Biochemist: The target is the UPF0122 protein DER60_00425 from Syntrophomonadaceae: MLEKMERVIMQKDLYGPLLTEKQAQVLAWYYEQDLSLTEIAEQMEISKQAVYDLLRRSETTLAGYERRLGLVRRFKEIRQELEEVCALLEGSCDHDTHTRAVNTLRTLLESM

The starting binder is a nanobody, numbered sequentially along its chain: QVQLVESGGGLVQAGGSLRLSCAASGFIPNTLFMAWFRRAPGKEREFVAAITVFGGDPFYTDSVKGRFTISRDHAKNTVSLQMNSLRPEDTAVYYCATIQAFTGKTYWGQGTRVTVSA

Structure prediction before any mutation:
């Protein structure tokens, strides 16, 4: 439950601009504003089943983008590498440690 | 100041082709996608195609797969949409967009009209 919510929210943060306005709105209401299916149905003037179907299609669309593009995974990897660089530089930073930090940063920049 | 200018729209018969182009001027930090959207009469704007700055394959909405091709010229800061096998359902105003990572902030062009006659 919480893992699904976190996954959907992260995918929406990255792929949301690729969704229709209705898809983005229904996801925001449900996952970010905690509206019930009934409340969303009232807002959109459609049935609860139609809201549920729209949510499922929107989630499937987001998962499809992540399967093809992997951007959530890619940003998690970048964050982890940046945290590693920060740890190296906060410690005792001899020449070898400095060189490793710079090389990690250069590799990240080239992959971007 | 970011500006996006679309060109290449027009009237075409079904089965025909058009090539849209979008020139981006100015600096946009943290760009994630360069993309095309369209808005048909009476409908909401929908995603058509995008290309990421990380590389990888472009991606498309299902209705245009195999018919449309997005490409990017990084040096000229342009993105193009080759539209083949056009159908009346492709009739829309087509918008170029750039989308920032993390914020989702989107910069839009003014749009170029494509009309596909039966």
């Amino acid at each position: 439950m919480l893992e699904k919510m976190e996954r959907v929210i992260m995918q929406k943060d990255l792929y949301g601009p690729l969704l229709t306005e209705k898809q983005a709105q229904v996801l925001a209401w449900y996952y970010e504003q905690d509206l019930s299916l009934t409340e969303i149905a009232e807002q959109m003037e459609i049935s609860k089943q139609a809201v549920y179907d729209l949510l499922r299609r929107s989630e499937t669309t987001l998962a499809g983008y992540e399967r093809r593009l992997g951007l959530v995974r890619r940003f998690k990897e970048i964050r982890q590498e940046l945290e590693e660089v920060c740890a190296l530089l906060e410690g005792s930073c001899d020449h070898d440690t400095h060189t490793r930090a710079v090389n990690t940063l250069r590799t990240l920049l080239e992959s971007m | 100041q970011v500006q996006l200018v679309e060109s290449g729209g027009g009237l075409v018969q079904a089965g025909g082709s058009l090539r849209l182009s979008c020139a981006a001027s100015g600096f946009i930090p943290n760009t994630l996608f360069m993309a095309w959207f369209r808005r048909a009469p009476g409908k909401e704007r929908e995603f058509v195609a995008a290309i990421t700055v990380f590389g990888g394959d472009p991606f498309y909405t299902d209705s245009v797969k195999g018919r449309f091709t997005i490409s990017r010229d990084h040096a000229k800061n342009t993105v193009s949409l080759q539209m083949n096998s056009l159908r009346p359902e492709d009739t829309a105003v087509y918008y170029c967009a750039t989308i920032q990572a993390f914020t989702g902030k989107t910069y839009w062009g003014q749009g170029t009209r494509v009309t596909v006659s039966a």

How does it sit?

Structural biologist: Every structure and binding outcome here is a computer prediction, not a measurement. The binder's CDR loops cover a hydrophobic target surface that includes Leu14, Pro17, Leu18, Leu71 and Phe75. In its framework, Phe37 and Phe47 meet target Leu18, and Arg45 forms a salt bridge with target Glu21.

Biochemist: With that as the current lead, does changing the binder by Phe33Asn gain or lose affinity?

Structural biologist: Phe33, in CDR1, rests against target Tyr15, Leu18 and Leu71. The variant loses predicted affinity. No reliable pose emerges, but a small amide probably cannot replace a ring among those hydrophobic neighbours.

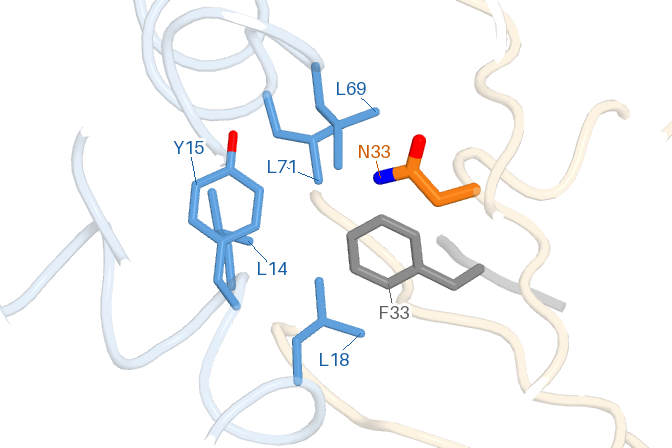
Phe33Asn near target Tyr15, Leu18 and Leu71, with the old side chain gray, the new one orange and target residues blue. These views use one predicted model apiece and draw its polar contacts as dashes; the text counts only contacts that most of the models share.

Biochemist: Does Leu32Tyr favour or disfavour binding?

Structural biologist: Leu32, also in CDR1, contacts target Leu14, Leu71 and Phe75. The change is predicted to do neither, so leucine stays. Where the tyrosine would sit is uncertain.

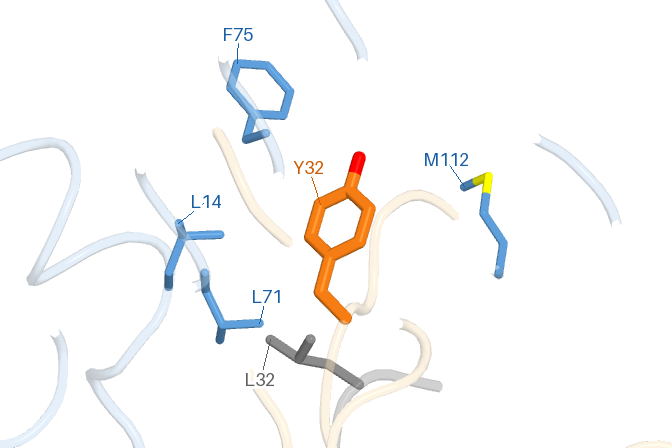
Leu32Tyr beside target Leu14, Leu71 and Phe75.

Biochemist: Is complex formation favoured or disfavoured by Thr106Gln?

Structural biologist: Thr106, in CDR3, grazes target Pro17. Formation is computed to be disfavoured. Without a dependable pose, the cause is unclear.

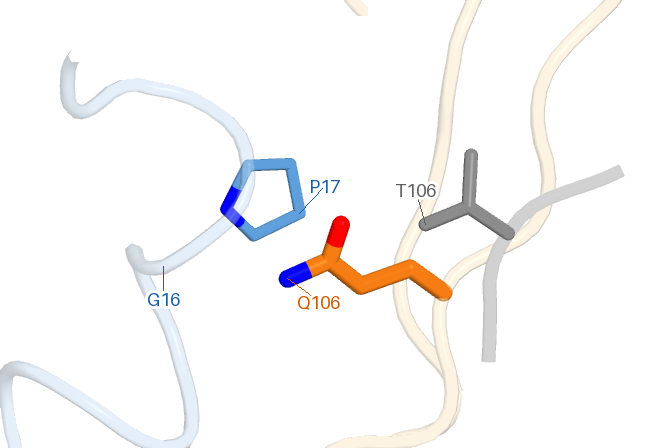
Thr106Gln near target Gly16 and Pro17.

Biochemist: How does Asp57Phe bind compared with the current lead?

Structural biologist: Asp57, in CDR2, brushes target Arg68 and Leu69. Predicted binding is about the same, so aspartate stays. The ring reaches target Leu69 while binder Phe54 leaves target Phe75, perhaps an even trade.

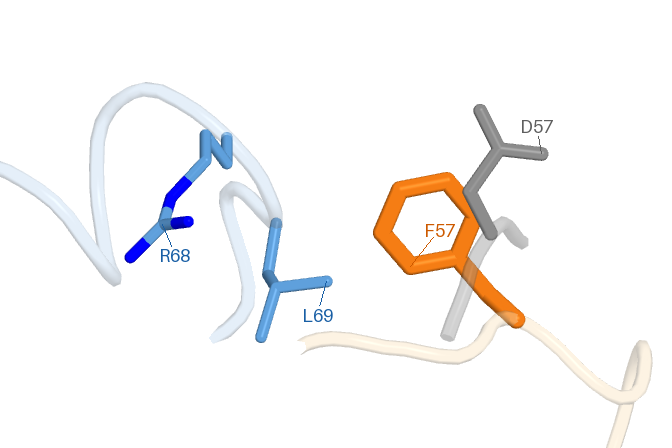
Asp57Phe beside target Arg68 and Leu69.

Biochemist: Is binding enhanced by Thr52Val?

Structural biologist: Thr52, in CDR2, only just reaches target Leu69. Predicted binding is greatly enhanced, making this the current lead. Valine packs against that leucine, although binder Phe54 and Ala101 lose target Phe75. Replacing a hydroxyl with a methyl probably suits the nonpolar surroundings.

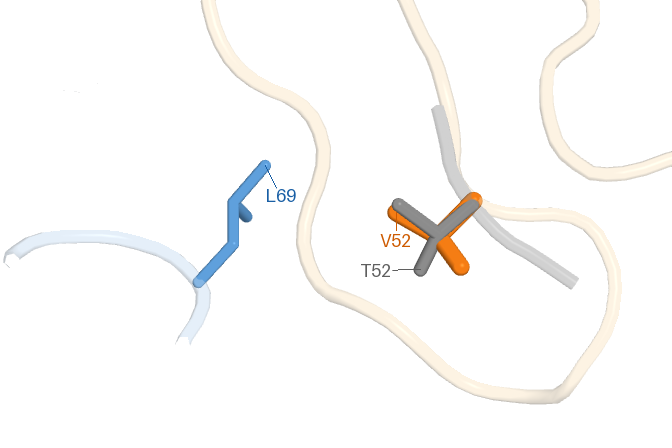
Thr52Val beside target Leu69.

Biochemist: Does Phe102Leu gain or lose affinity?

Structural biologist: Phe102, in CDR3, lies against target Phe75. The variant loses a great deal of predicted affinity. Its pose is uncertain, but leucine may be a poor substitute where two aromatic rings meet.

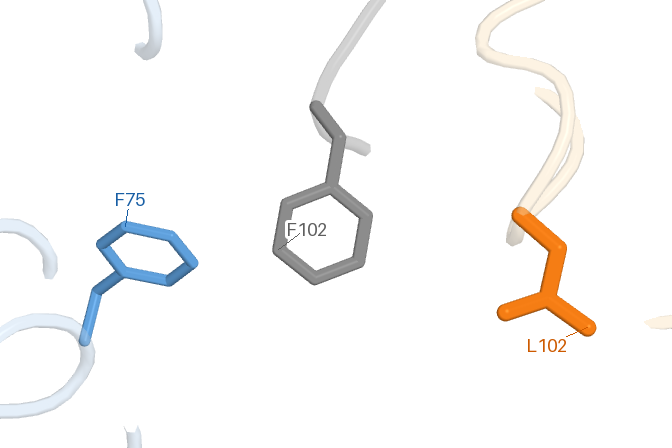
Phe102Leu near target Phe75, with the variant laid onto the earlier design's pose.

Biochemist: Does Val52Thr + Phe59Leu favour or disfavour binding?

Structural biologist: Val52 contacts target Leu69, and Phe59, also in CDR2, meets target Leu18, Tyr65 and Leu69. The pair favours modelled binding and becomes the current lead. Thr52 skims target Leu69 and Leu71, while Leu59 fits against target Tyr65, Arg68 and Leu69. Binder Phe33, Ala50 and Phe54 gain contacts, and binder Glu44 loses its hydrogen bonds to the target backbone. This design differs from the start only by Leu59, which suggests leucine fits here better than a ring.

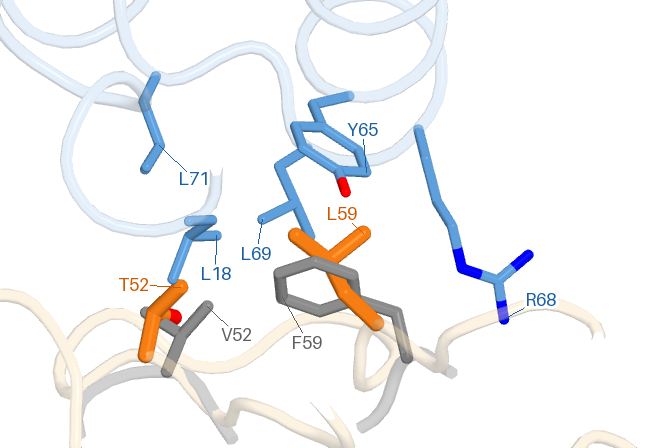
Val52Thr + Phe59Leu among target Tyr65, Arg68, Leu69 and Leu71.

Biochemist: Is complex formation favoured or disfavoured by Phe54Trp?

Structural biologist: Phe54, in CDR2, now touches target Arg74 and Met112. Predicted formation is essentially unaffected, so phenylalanine stays. Tryptophan keeps target Met112 and exchanges Arg74 for Phe75, apparently without net benefit.

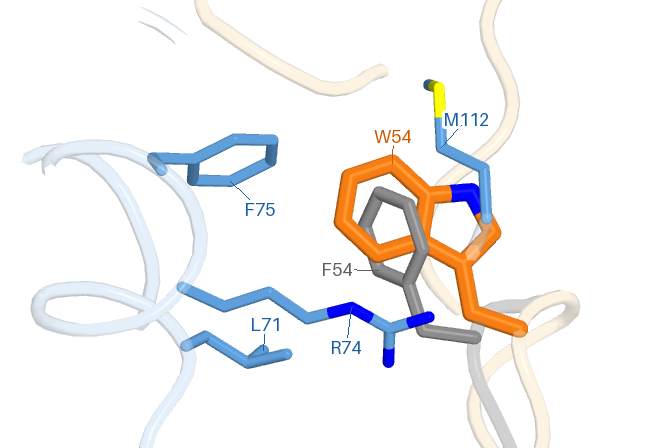
Phe54Trp near target Arg74, Phe75 and Met112.

Biochemist: How does Ile99Leu bind relative to the current lead?

Structural biologist: Ile99, in CDR3, sits on target Pro17. The variant is expected to bind much more weakly. Leucine makes no lasting target contact, and binder Phe33 and Ala50 lose target Tyr15 and Leu18, respectively. Where the side chain branches may matter.

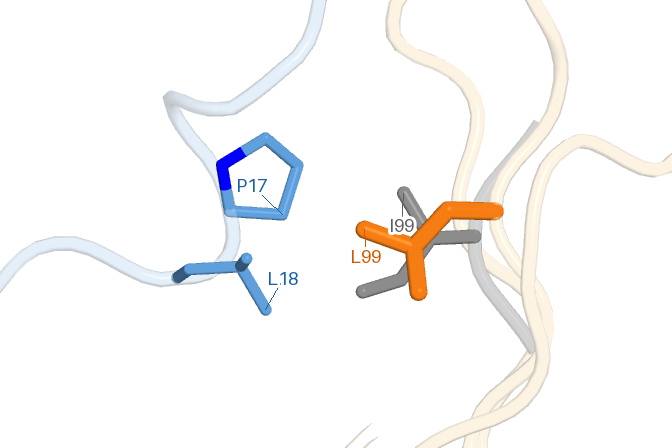
Ile99Leu beside target Pro17 and Leu18.

Biochemist: Is binding enhanced by Gly55Asn?

Structural biologist: Gly55, in CDR2, has no consistent target contact. Computed binding is enhanced, and this becomes the current lead. Asparagine grazes target Arg74, while binder Phe54 loses target Met112. Those contacts hardly explain the gain.

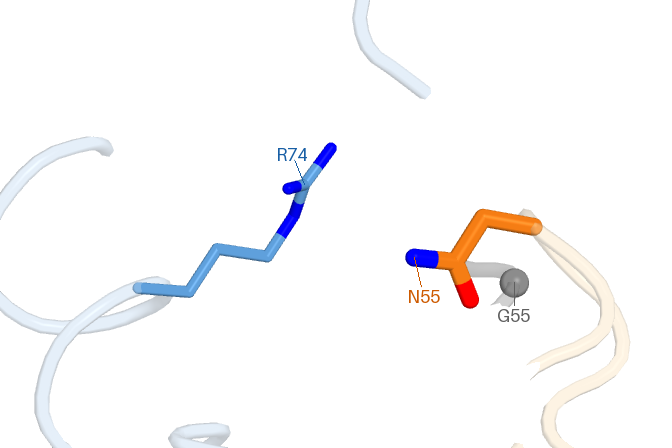
Gly55Asn near target Arg74.

Biochemist: Does Thr31Ile + Leu59Phe gain or lose affinity?

Structural biologist: Thr31, in CDR1, has no regular target partner, while Leu59 meets target Tyr65, Arg68 and Leu69. Predicted affinity falls sharply. Ile31 finds no partner either, and Phe59 keeps only target Arg68. That lost packing could be responsible, but this variant cannot separate the two changes.

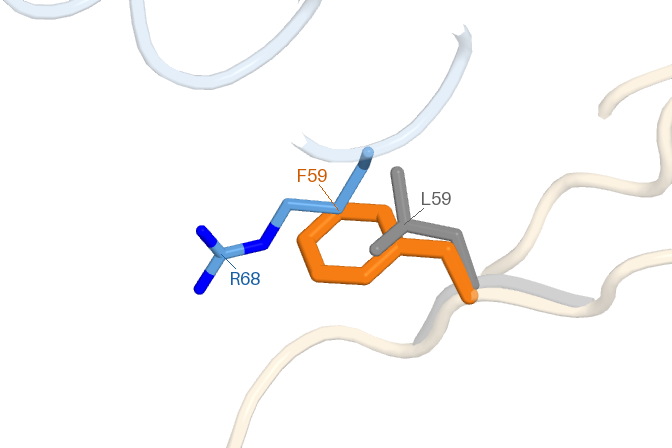
Leu59Phe beside target Arg68, with the old binder laid onto the new pose.

Biochemist: Does Phe33Tyr + Leu59Tyr favour or disfavour binding?

Structural biologist: Phe33 nestles among target Tyr15, Leu18, Leu69 and Leu71, and Leu59 sits as before. The pair strongly disfavours predicted binding. Tyr33 hydrogen bonds to the backbone of target Leu14 but loses Tyr15 and Leu69, while Tyr59 adds target Gly64. Burying a hydroxyl or accommodating a ring at 59 may be costly, though neither change can be singled out.

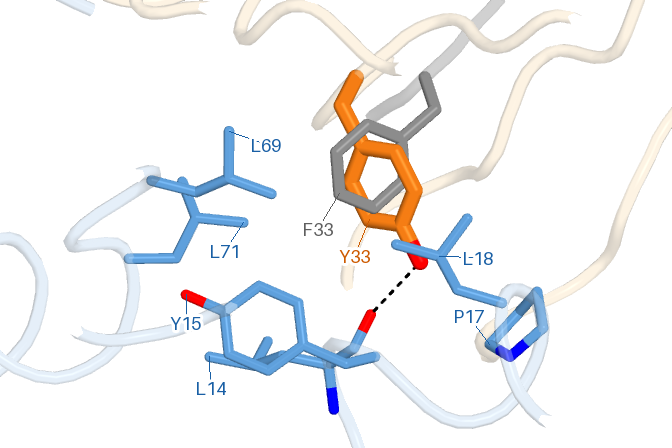
Phe33Tyr among target Leu14, Tyr15, Leu18, Leu69 and Leu71.

Biochemist: Is complex formation favoured or disfavoured by Phe54Tyr?

Structural biologist: In the current lead, Phe54 contacts target Leu71 and Arg74. Modelled formation is about the same, so the change is dropped. Tyrosine keeps both, hydrogen bonds to that arginine and reaches target Met112. The new bond may merely replace one with water.

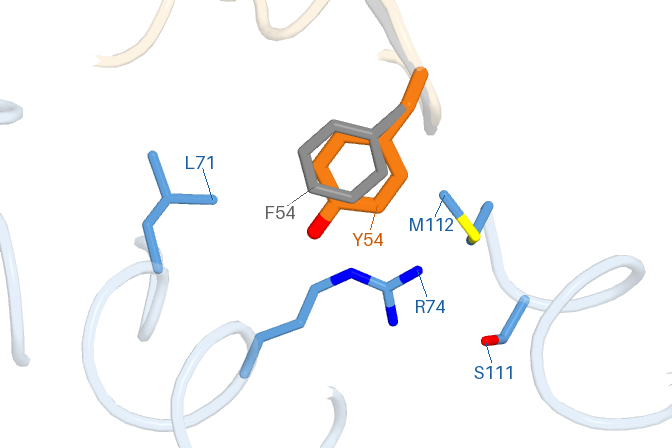
Phe54Tyr near target Leu71, Arg74 and Met112.

Biochemist: How does the variant with Leu59Phe alone bind?

Structural biologist: Leu59 lies against target Tyr65, Arg68 and Leu69. The variant is predicted to bind far more weakly than the current lead. Yet phenylalanine keeps those partners and adds target Leu18, and binder Asp57 gains a salt bridge to target Arg68. The contacts don't explain the loss, but the rigid ring may fit less comfortably.

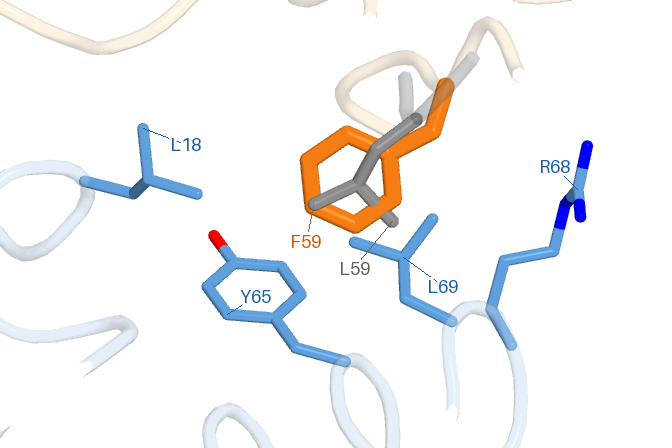
Leu59Phe among target Leu18, Tyr65, Arg68 and Leu69.

Biochemist: With Asn55 in the binder, is binding enhanced by Ile99Leu?

Structural biologist: Ile99 still rests on target Pro17. Predicted binding is diminished. This time leucine keeps that contact, so simply reaching the proline seems insufficient.

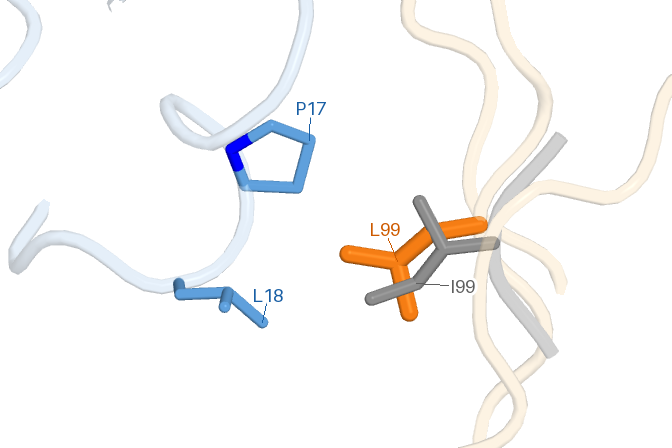
Ile99Leu near target Pro17 and Leu18.

Biochemist: Does Ile99Trp gain or lose affinity?

Structural biologist: It replaces the same isoleucine on target Pro17, and computed affinity drops steeply. Tryptophan contacts target Pro17 and Leu18 and hydrogen bonds to the Leu14 backbone. However, binder Phe33 and Phe37 lose target Leu18, and binder Phe47 loses target Tyr65. Its bulk probably disrupts the surrounding packing.

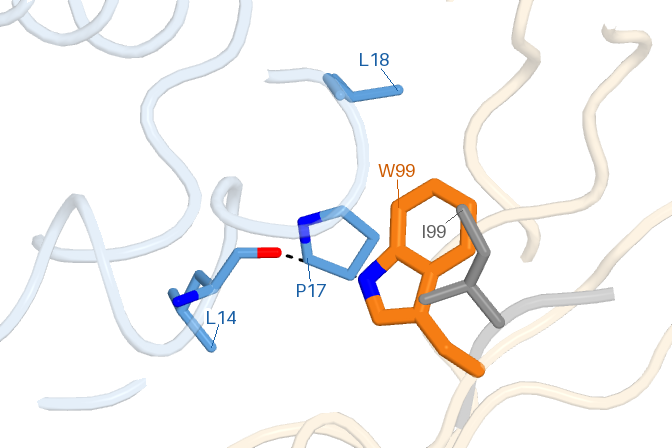
Ile99Trp beside target Leu14, Pro17 and Leu18.

Biochemist: Which design is best overall?

Structural biologist: The one carrying Gly55Asn + Phe59Leu, with a confidently modelled interface and far better predicted binding than the start: QVQLVESGGGLVQAGGSLRLSCAASGFIPNTLFMAWFRRAPGKEREFVAAITVFNGDPLYTDSVKGRFTISRDHAKNTVSLQMNSLRPEDTAVYYCATIQAFTGKTYWGQGTRVTVSA

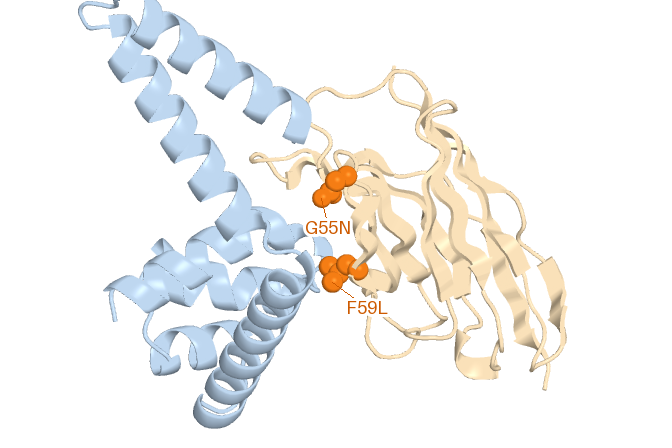
The whole final complex, with the target pale blue, the binder pale orange and the side chains from Gly55Asn + Phe59Leu as orange spheres.

Biochemist: What does this target want from a binder?

Structural biologist: The predictions favour hydrophobic side chains of particular shapes: phenylalanine at binder position 33 among the target's leucines, isoleucine at 99 on target Pro17, phenylalanine at 102 on target Phe75, and leucine at 59 against target Tyr65, Arg68 and Leu69. Framework Phe37 and Phe47 cover target Leu18.

They also favour asparagine at 55 and threonine over glutamine at 106, for unclear reasons. Valine at 52 helps alongside binder Phe59 but is untested with Leu59. Position 54 accepts other aromatics, while 32 and 57 tolerate the rings tried without benefit. Avoid a small polar residue at 33, a ring at 59, leucine or tryptophan at 99, and leucine at 102. On this surface, fit appears to matter more than extra contacts or hydrogen bonds.